Designing a minibinder against a Corynebacterium DUF306 protein

The target is a DUF306 domain-containing protein from Corynebacterium. Its sequence, which may cover just one domain, is: MNRTHLAATSVLPLALLLTACGSDIVKMTDSTWLVSDIYTAPNEQHAISDLVISQPSLDFGKSSLTGYSGCVPFTGRAEFFLNGEKSSVLDANYMTLSALDFDKLPDDCQGQELIVHEQLVDLLPGSFDISRTSASEILLTSDVDELDRPSIRLISWIAPTP

The binder starts as this 67-residue miniprotein: QKLRIPPENKPFNTRLFGKKIDLLIRRLRARGVEVPDDPLEIDESTMTAAERHLYQNFKLFVRLMAQ

A model of the two together, with the target as the first chain:
Amino acid sequence: MNRTHLAATSVLPLALLLTACGSDIVKMTDSTWLVSDIYTAPNEQHAISDLVISQPSLDFGKSSLTGYSGCVPFTGRAEFFLNGEKSSVLDANYMTLSALDFDKLPDDCQGQELIVHEQLVDLLPGSFDISRTSASEILLTSDVDELDRPSIRLISWIAPTP
Amino acid sequence: QKLRIPPENKPFNTRLFGKKIDLLIRRLRARGVEVPDDPLEIDESTMTAAERHLYQNFKLFVRLMAQ
């Protein structure tokens, strides 16, 4: 008795299905993005201090930016590009921020909150490479002619599933 | 500006609010503010602008989770 039975060929390798169920990216327009780190120079560790009571944040629209600096709200205009051509915010790998308008600082904006606010005032106007470091994390790298380009690390406030 | 609340079917980072609200309460008590048992009833006039921004987002979150 040596007749071969039909072997069920796995049409869908289990690893491929699990890989296809990998993280769905958090779309830039679908979340508030918390500023977790601001890198302005080499050898600086620039995680936002725990003493900053209200986390700085960014919200992206189709052609706009709104946010919170750690002290005040702000607004701005955004243009998005993919490989040098105009693109939607959802497809972009590059953006230009302009017309930043920060609210008047209250007298009680001091210390670490003021430092972070001033960093964002200096850094946000301009152009950035947009890169994904995970499904819920974005790195904005300033497009400037420097060896150590400033960058801003953003994390989605939608918590990733464990 | 208020944080955008995630859709109900997406997890929300409650740990961040917990840490920041704990810090807020400690700051208020250090300043001699009497903090009521109900954390939704803290007098916002005792807060800095940044503390109020956190607190208003926290209140919005609690209201939406109670629905």

The site consists mostly of loops and strands. In the starting complex, the binder's N-terminal loop and the beginning of its first helix gather around target Trp157 and Ile158. Both binder helices meet the target loop bearing Ile53 and Ser54, and target Tyr68, Asp108 and Glu113 provide further contacts.

All structures and binding outcomes here come from computation, and none has been measured. Each step mutates the best design so far, called the parent, and is compared with it.

What happens when the starting binder receives L3Q and L23V?

Result: Predicted binding is weaker, and neither mutation is kept. Leu3, in the binder's N-terminal loop, rests against target Thr32 and Trp157, whereas polar Gln3 finds no lasting partner. In the first helix, Val23 still reaches target Ile53. The binder shifts, and its Pro6 leaves target Trp157 and Ile158. Lost nonpolar contact may explain the decline, but the two mutations cannot be separated here.

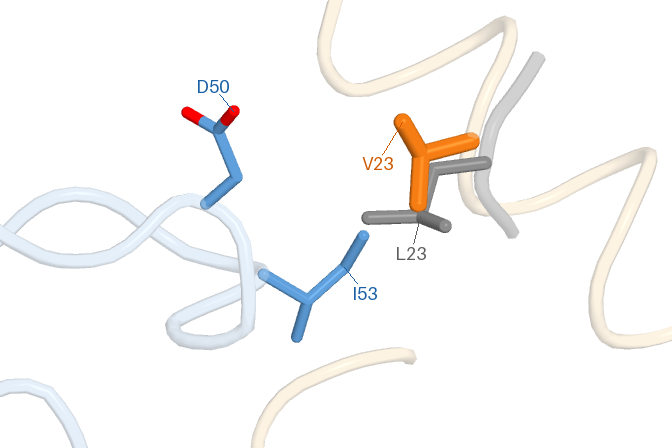
L23V is shown with target Asp50 and Ile53, with the old side chain in gray, the new one in orange and target residues in blue. Dashes in these pictures mark polar contacts in a single prediction; only those that persist from model to model count as bonds in the text.

How does the binder fare with F17Y and E51A?

Result: Predicted affinity falls sharply. In the parent, Phe17 of the first helix lies against target Trp157, and Glu51 of the second against target Ile53. The mutations add a hydroxyl to one contact and shorten the side chain at the other. The variant cannot be placed reliably on the target, so its contacts are unknown, and either change could be responsible.

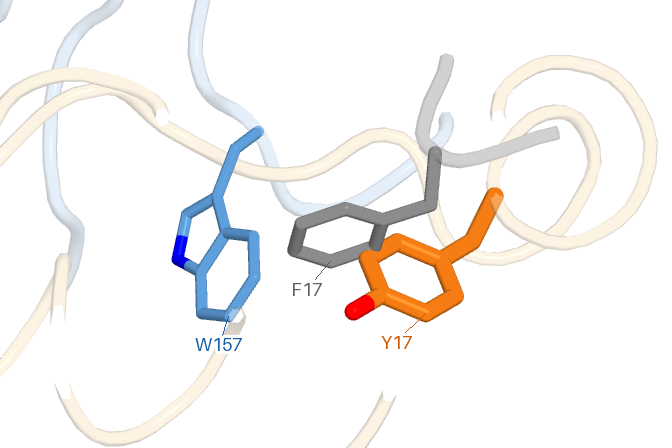
F17Y appears beside target Trp157, with the variant overlaid on the parent's pose.

What do L23A and E51K do together?

Result: The variant comes out far behind in the prediction. Binder Leu23 and Glu51 both touch target Ile53, from different helices. Alanine removes most of one side chain and lysine reverses the charge of the other, which may disrupt the fit around that isoleucine. No dependable model of the complex emerges to confirm this.

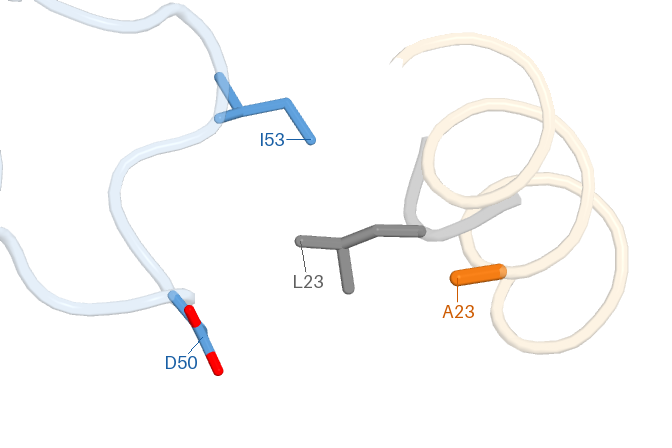
L23A is superimposed on the parent's pose near target Asp50 and Ile53.

What follows from E51W and H53Y, both in the second helix?

Result: Predicted binding is greatly reduced. Alongside Glu51's contact with target Ile53, the parent's His53 hydrogen-bonds to target Ser54 and leans on target Tyr68. Two larger aromatic side chains might crowd this patch, but the variant's position is too uncertain to tell.

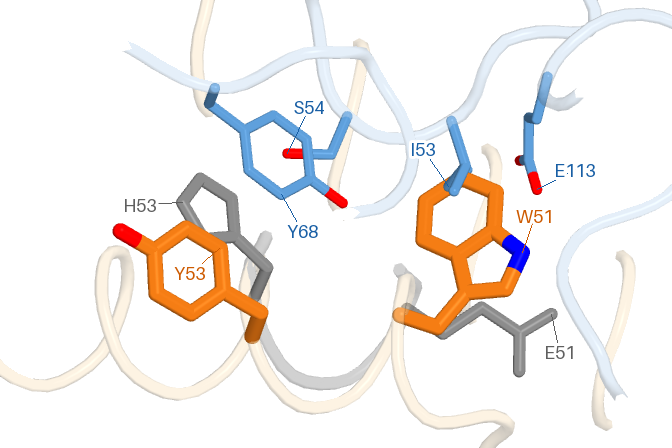
H53Y and E51W are overlaid on the parent's pose with target Ile53, Ser54, Tyr68 and Glu113.

What does H53M do alone?

Result: Predicted affinity falls. Binder Met53 stays in touch with target Ser54 and Tyr68, but the histidine's hydrogen bond to Ser54 is gone. Filling the space seems insufficient here, probably because the serine hydroxyl is better served by a polar partner.

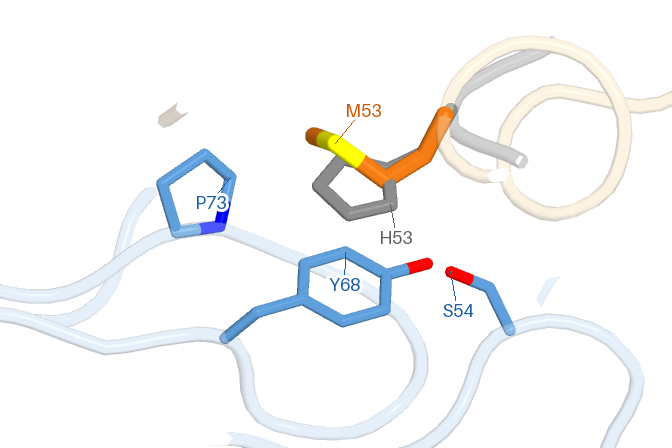
H53M is shown among target Ser54, Tyr68 and Pro73.

How does A49H, at the start of the second helix, compare with the parent?

Result: Predicted binding is essentially unchanged, and the starting design remains the parent. Binder Ala49 touches target Pro106 and hydrogen-bonds through its backbone to target Asp108. Histidine preserves both interactions and adds packing and another hydrogen bond with Asp108. The new bond may only repay the cost of taking these polar groups out of water.

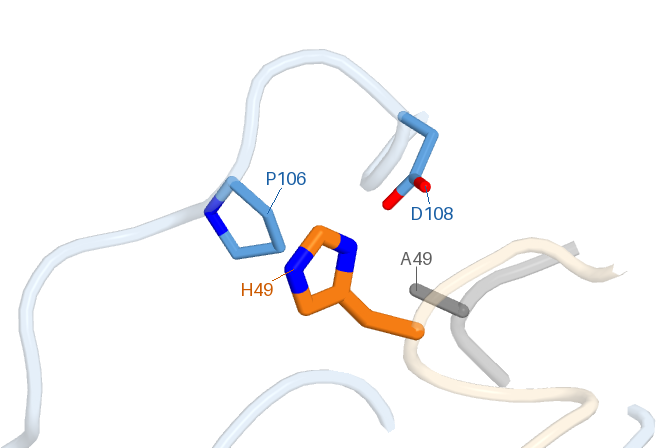
A49H appears with target Pro106 and Asp108.

What is the effect of P11R, early in the first helix?

Result: Predicted affinity rises greatly, and this variant becomes the parent. Binder Pro11 touches target Ala159 and shares a backbone hydrogen bond with it, yet Arg11 has no persistent target contact. Instead, the binder settles into a different pose. Its Gln1 meets target Pro160, its Lys2 pairs backbone to backbone with target Thr161, and its Leu3 trades target Thr32 for Ile158. Binder Arg4 lets go of target Thr29, and binder Pro6 of Ile158.

The benefit therefore looks indirect. Proline restricts the backbone and lacks an amide hydrogen, so replacing it may let the helix and preceding loop align better with the target's C-terminal stretch.

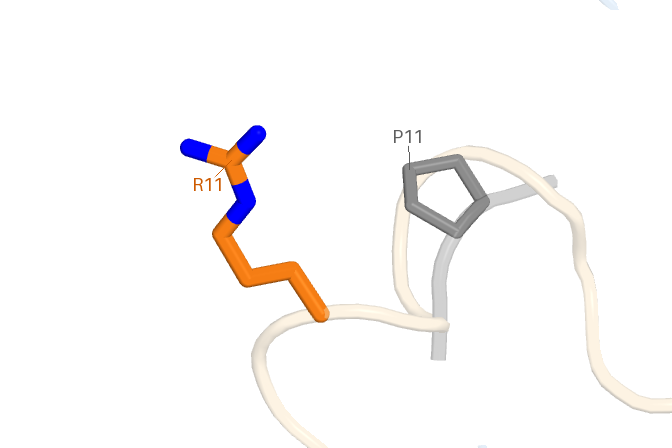
P11R is shown with the old binder laid onto the new pose, and no target residue is near enough to draw.

What happens with K20M, farther along the same helix?

Result: Predicted binding is reduced. Binder Lys20 hydrogen-bonds to the backbone of target Ser49 and Val52 while lying against Ile53. Methionine touches target Asp50 and Ile53 but has no amino group to offer the loop's carbonyls, which is the likely source of the loss.

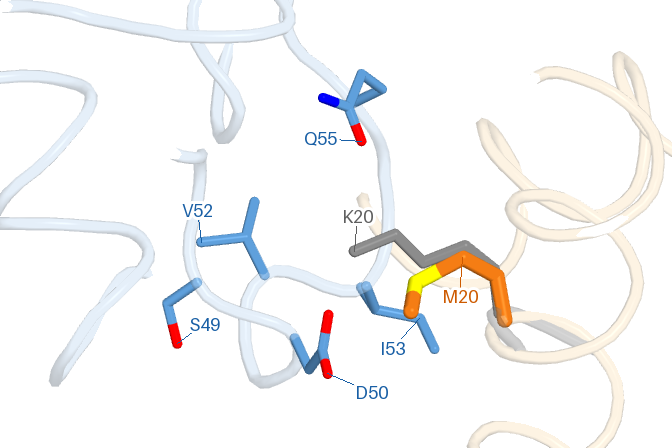
K20M faces target Ser49, Asp50, Val52, Ile53 and Gln55.

How do K2L and L24F fare as a pair?

Result: They come out behind in the prediction. Binder Leu2 loses the backbone pairing with target Thr161 and only grazes Thr32 and Asp59. In the first helix, Phe24 makes fuller contact with target Ile53 than leucine does. The binder moves, its Gln1 leaving target Pro160 for Asp59, Gly67 and Tyr68, and its Arg4 losing a backbone bond to target Ala159. Detachment from the target's tail plausibly outweighs the added packing, though neither mutation is tested alone.

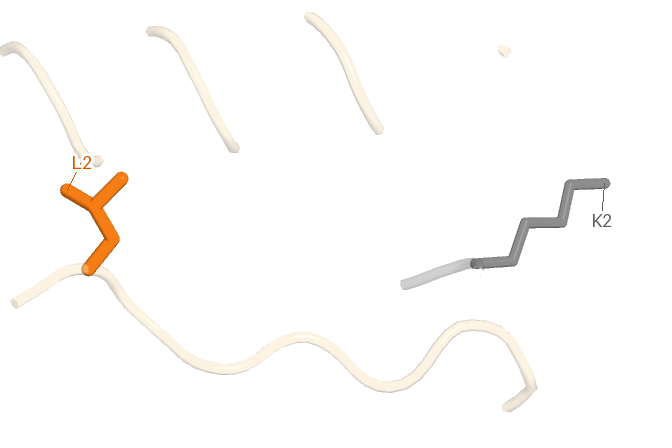
K2L is drawn with the old binder superimposed on the new pose and no target residue within drawing range.

What comes of combining L16Q and L54H?

Result: Predicted binding is much weaker. Each helix exchanges a leucine for a more polar residue. Binder Leu16 sits against target Gln55, while Gln16 merely brushes Gln55 and Ile155. Binder His54 still touches target Ile53 and Ser54 but loses the backbone hydrogen bond to Ser54. The pose also changes, taking the N-terminal loop from target Ile158, Pro160 and Thr161 back toward Thr32 and Trp157. Either mutation could drive this.

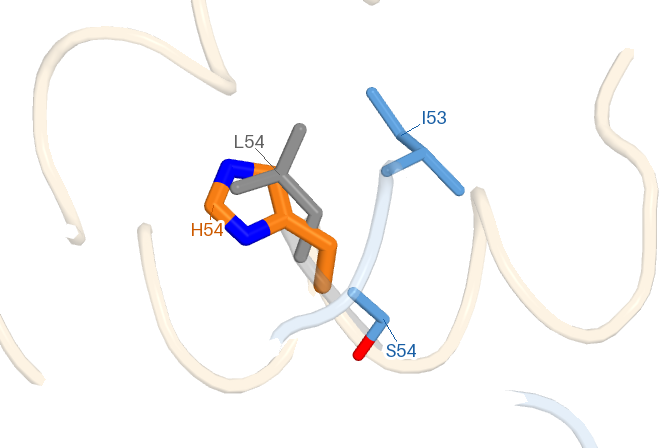
L54H is shown next to target Ile53 and Ser54.

What do F17T and E51I do to the parent?

Result: Predicted affinity drops steeply. Threonine removes the aromatic ring that meets target Trp157, and isoleucine replaces the glutamate beside target Ile53. Both newcomers branch close to the backbone, which can be unfavorable in a helix. With no trustworthy placement of the variant, the cause remains open.

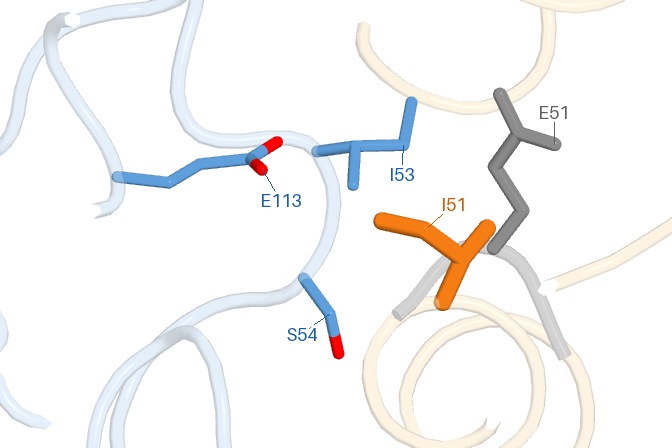
E51I is laid onto the parent's pose with target Ile53, Ser54 and Glu113.

How does the pair L3Q and L54F compare?

Result: It comes out about level in the prediction and is not carried forward. Binder Gln3 keeps the contact with target Ile158. Binder Phe54 retains leucine's contacts with target Ile53 and Ser54, including the backbone hydrogen bond. Nearby, binder Lys20 gains contact with target Val52, while binder His53 loses its packing against Ser54. Position 54 appears to have room for a larger nonpolar group.

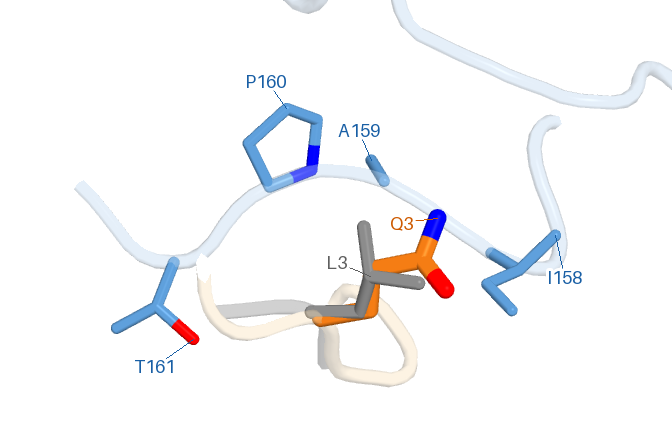
L3Q appears alongside target Ile158, Ala159, Pro160 and Thr161.

What happens when K20F is joined by L60W?

Result: The variant falls far behind in the prediction. Binder Phe20 touches target Asp50 but gives up lysine's hydrogen bonds and its contact with Ile53. In the second helix, Trp60 meets target Trp157 and Ile158 as leucine does. Binder Pro6 and Phe12 lose contacts, while Arg27 and Ala49 gain some. The missing lysine bonds echo K20M, although the bulk of Trp60 may contribute too.

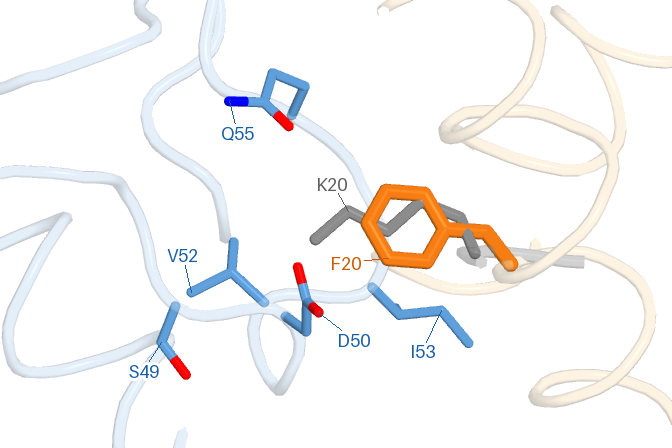
K20F is shown with target Ser49, Asp50, Val52, Ile53 and Gln55.

What does L3Q do by itself?

Result: Predicted affinity holds about steady, and Leu3 stays. Either side chain lies against target Ile158, suggesting that glutamine's methylene groups suffice here. This does not settle its role in the first step, where the parent has a different pose.

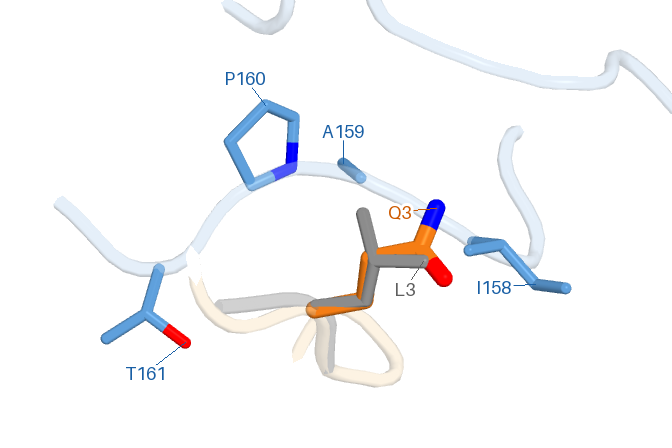
L3Q is drawn beside the target stretch from Ile158 to Thr161.

What does E51Y do by itself?

Result: Predicted binding is weaker. Tyrosine maintains the contact with target Ile53, and binder Lys20 and Leu24 gain packing against the same loop. Farther away, binder Leu3 and Leu60 lose target Ile158, and binder Pro6 loses Ser156. Accommodating the ring in one patch may loosen the other.

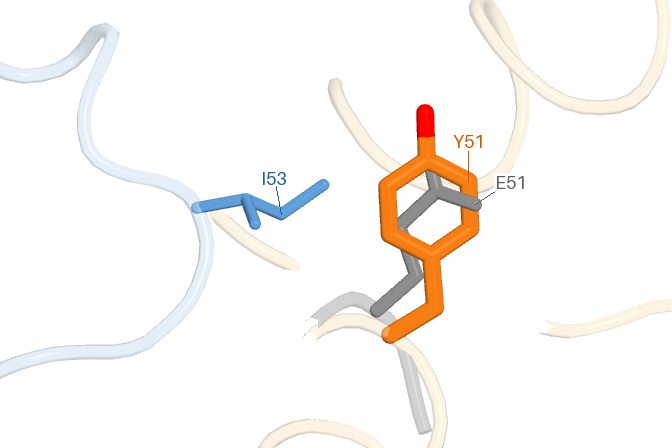
E51Y appears next to target Ile53.

What is the effect of T48N, in the loop before the second helix?

Result: Predicted binding is about the same, so the parent stands. Binder Asn48 keeps threonine's contact with target Asp108 and adds a hydrogen bond to it. Binder Lys20 and Arg27 also pick up contacts with target Val52 and Ile53, respectively. As with A49H, another bond to this aspartate brings no evident benefit.

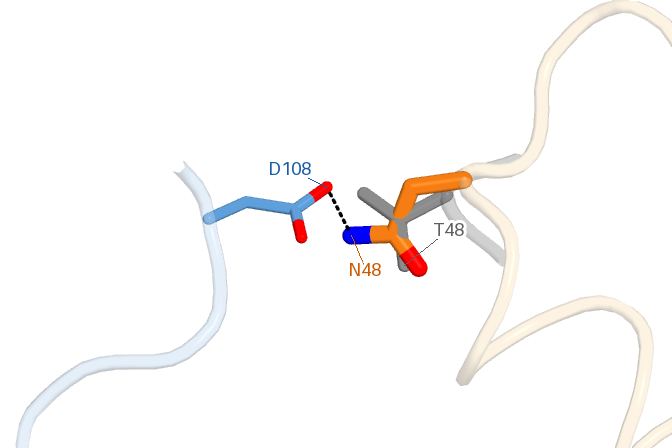
T48N is shown with target Asp108.

How does R4V, in the N-terminal loop, fare?

Result: Predicted affinity hardly moves, and Arg4 is retained. Valine preserves the backbone hydrogen bond with target Ala159 and the contact with Thr161, but does not reach Pro162. Binder Lys2 gains packing against Thr161, and binder Asn9 loses a bond to the backbone of target Ser136. The main chain seems to matter more than the side chain at position 4.

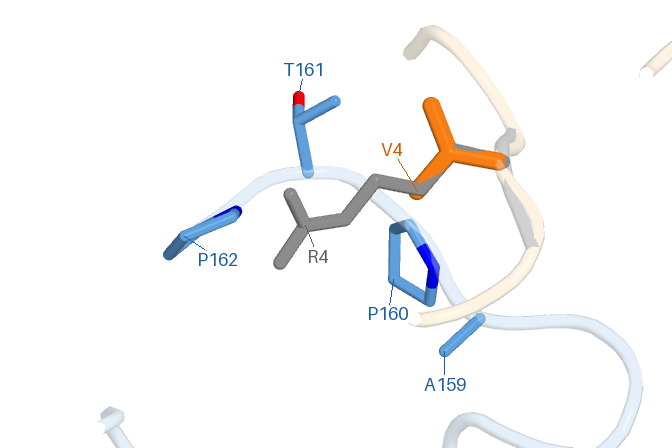
R4V lies alongside target Ala159, Pro160, Thr161 and Pro162.

What happens when N13M accompanies T48N?

Result: Predicted binding is improved, and both mutations pass into the new parent. In the first helix, Asn13 touches only target Trp157, whereas Met13 also reaches Leu34 and Ile155. Binder Asn48 rests against target Asp108, here without the hydrogen bond. Binder Arg27 gains target Ile53, while Asn9 loses its bond to the target's Ser136 backbone and Phe12 leaves target Ser36. Since T48N alone makes little difference, N13M probably supplies the gain by bringing a nonpolar side chain to a nonpolar patch.

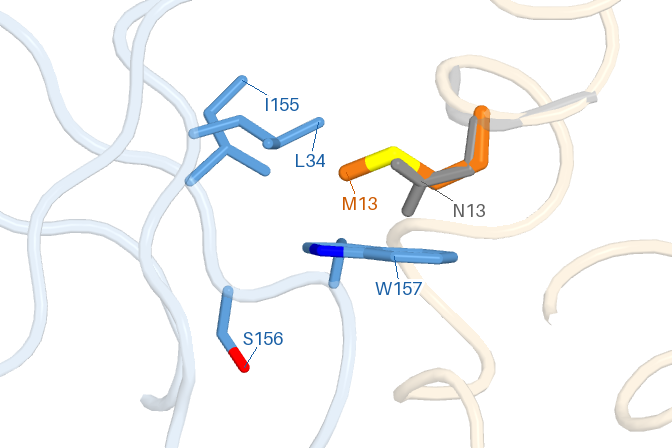
N13M is shown among target Leu34, Ile155, Ser156 and Trp157.

What does M13L do at that position?

Result: Predicted binding is effectively unchanged, and Met13 stays. Leucine touches target Trp157 without reaching Leu34 or Ile155, and binder Lys20 gains contact with target Val52. Nonpolar character beside Trp157 may thus count for more than methionine's extra reach.

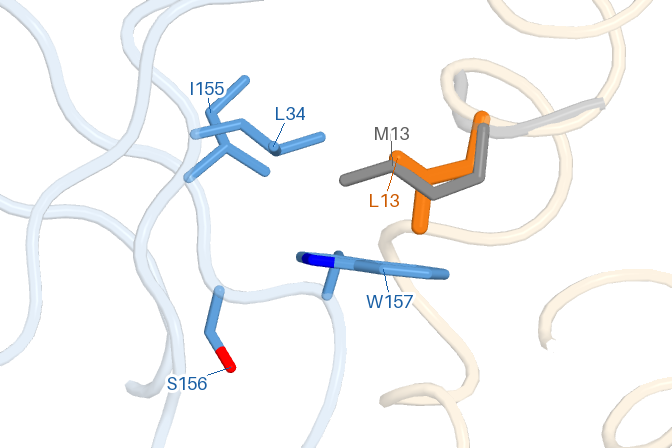
M13L appears with target Leu34, Ile155, Ser156 and Trp157.

The best design overall carries P11R, N13M and T48N. Its predicted binding is much stronger than that of the starting design, and its interface is modelled with confidence. Its sequence is: QKLRIPPENKRFMTRLFGKKIDLLIRRLRARGVEVPDDPLEIDESTMNAAERHLYQNFKLFVRLMAQ

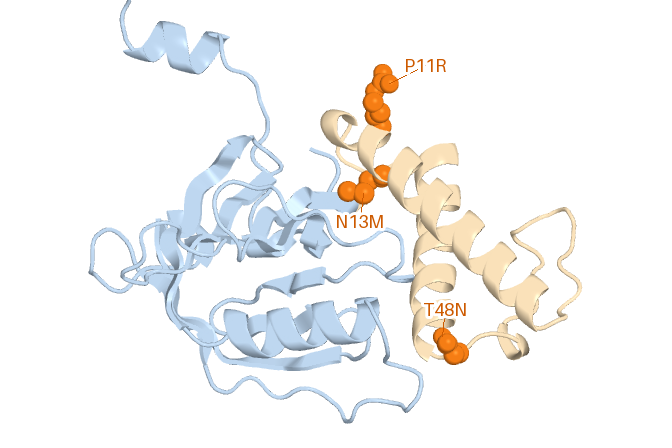
The final complex shows the target in pale blue and the binder in pale orange, with the side chains from P11R, N13M and T48N as orange spheres.

What does this target want from a binder? The predictions favor one that holds two patches at once. Around target Ile155, Trp157 and Ile158, they favor nonpolar side chains, supplied by binder Pro6, Phe12, Met13, Phe17, Leu60, Phe61 and Leu64, with leucine serving about as well at position 13. Next to this patch, binder positions 2 and 4 pair through their backbones with target Thr161 and Ala159, an arrangement seen once arginine replaces Pro11.

At the target loop from Ser49 to Ser54, the predictions favor hydrogen bonding combined with packing around Ile53. That means lysine at binder position 20, histidine at 53 and a sizeable nonpolar residue at 54, with Leu23 and Glu51 left in place. Every variant that replaces Glu51 comes out behind, though only E51Y isolates the position and the contacts do not fully explain the preference.

The predictions disfavor exchanging the hydrogen-bonding side chains of Lys20 or His53 for nonpolar ones, and drawing the N-terminal loop off the target's tail. Changes at Phe17 and Leu23 also look risky, on the evidence of paired mutations only. Positions 3, 4, 48 and 49 tolerate the single mutations tried, and extra hydrogen bonds to target Asp108 offer no clear predicted gain.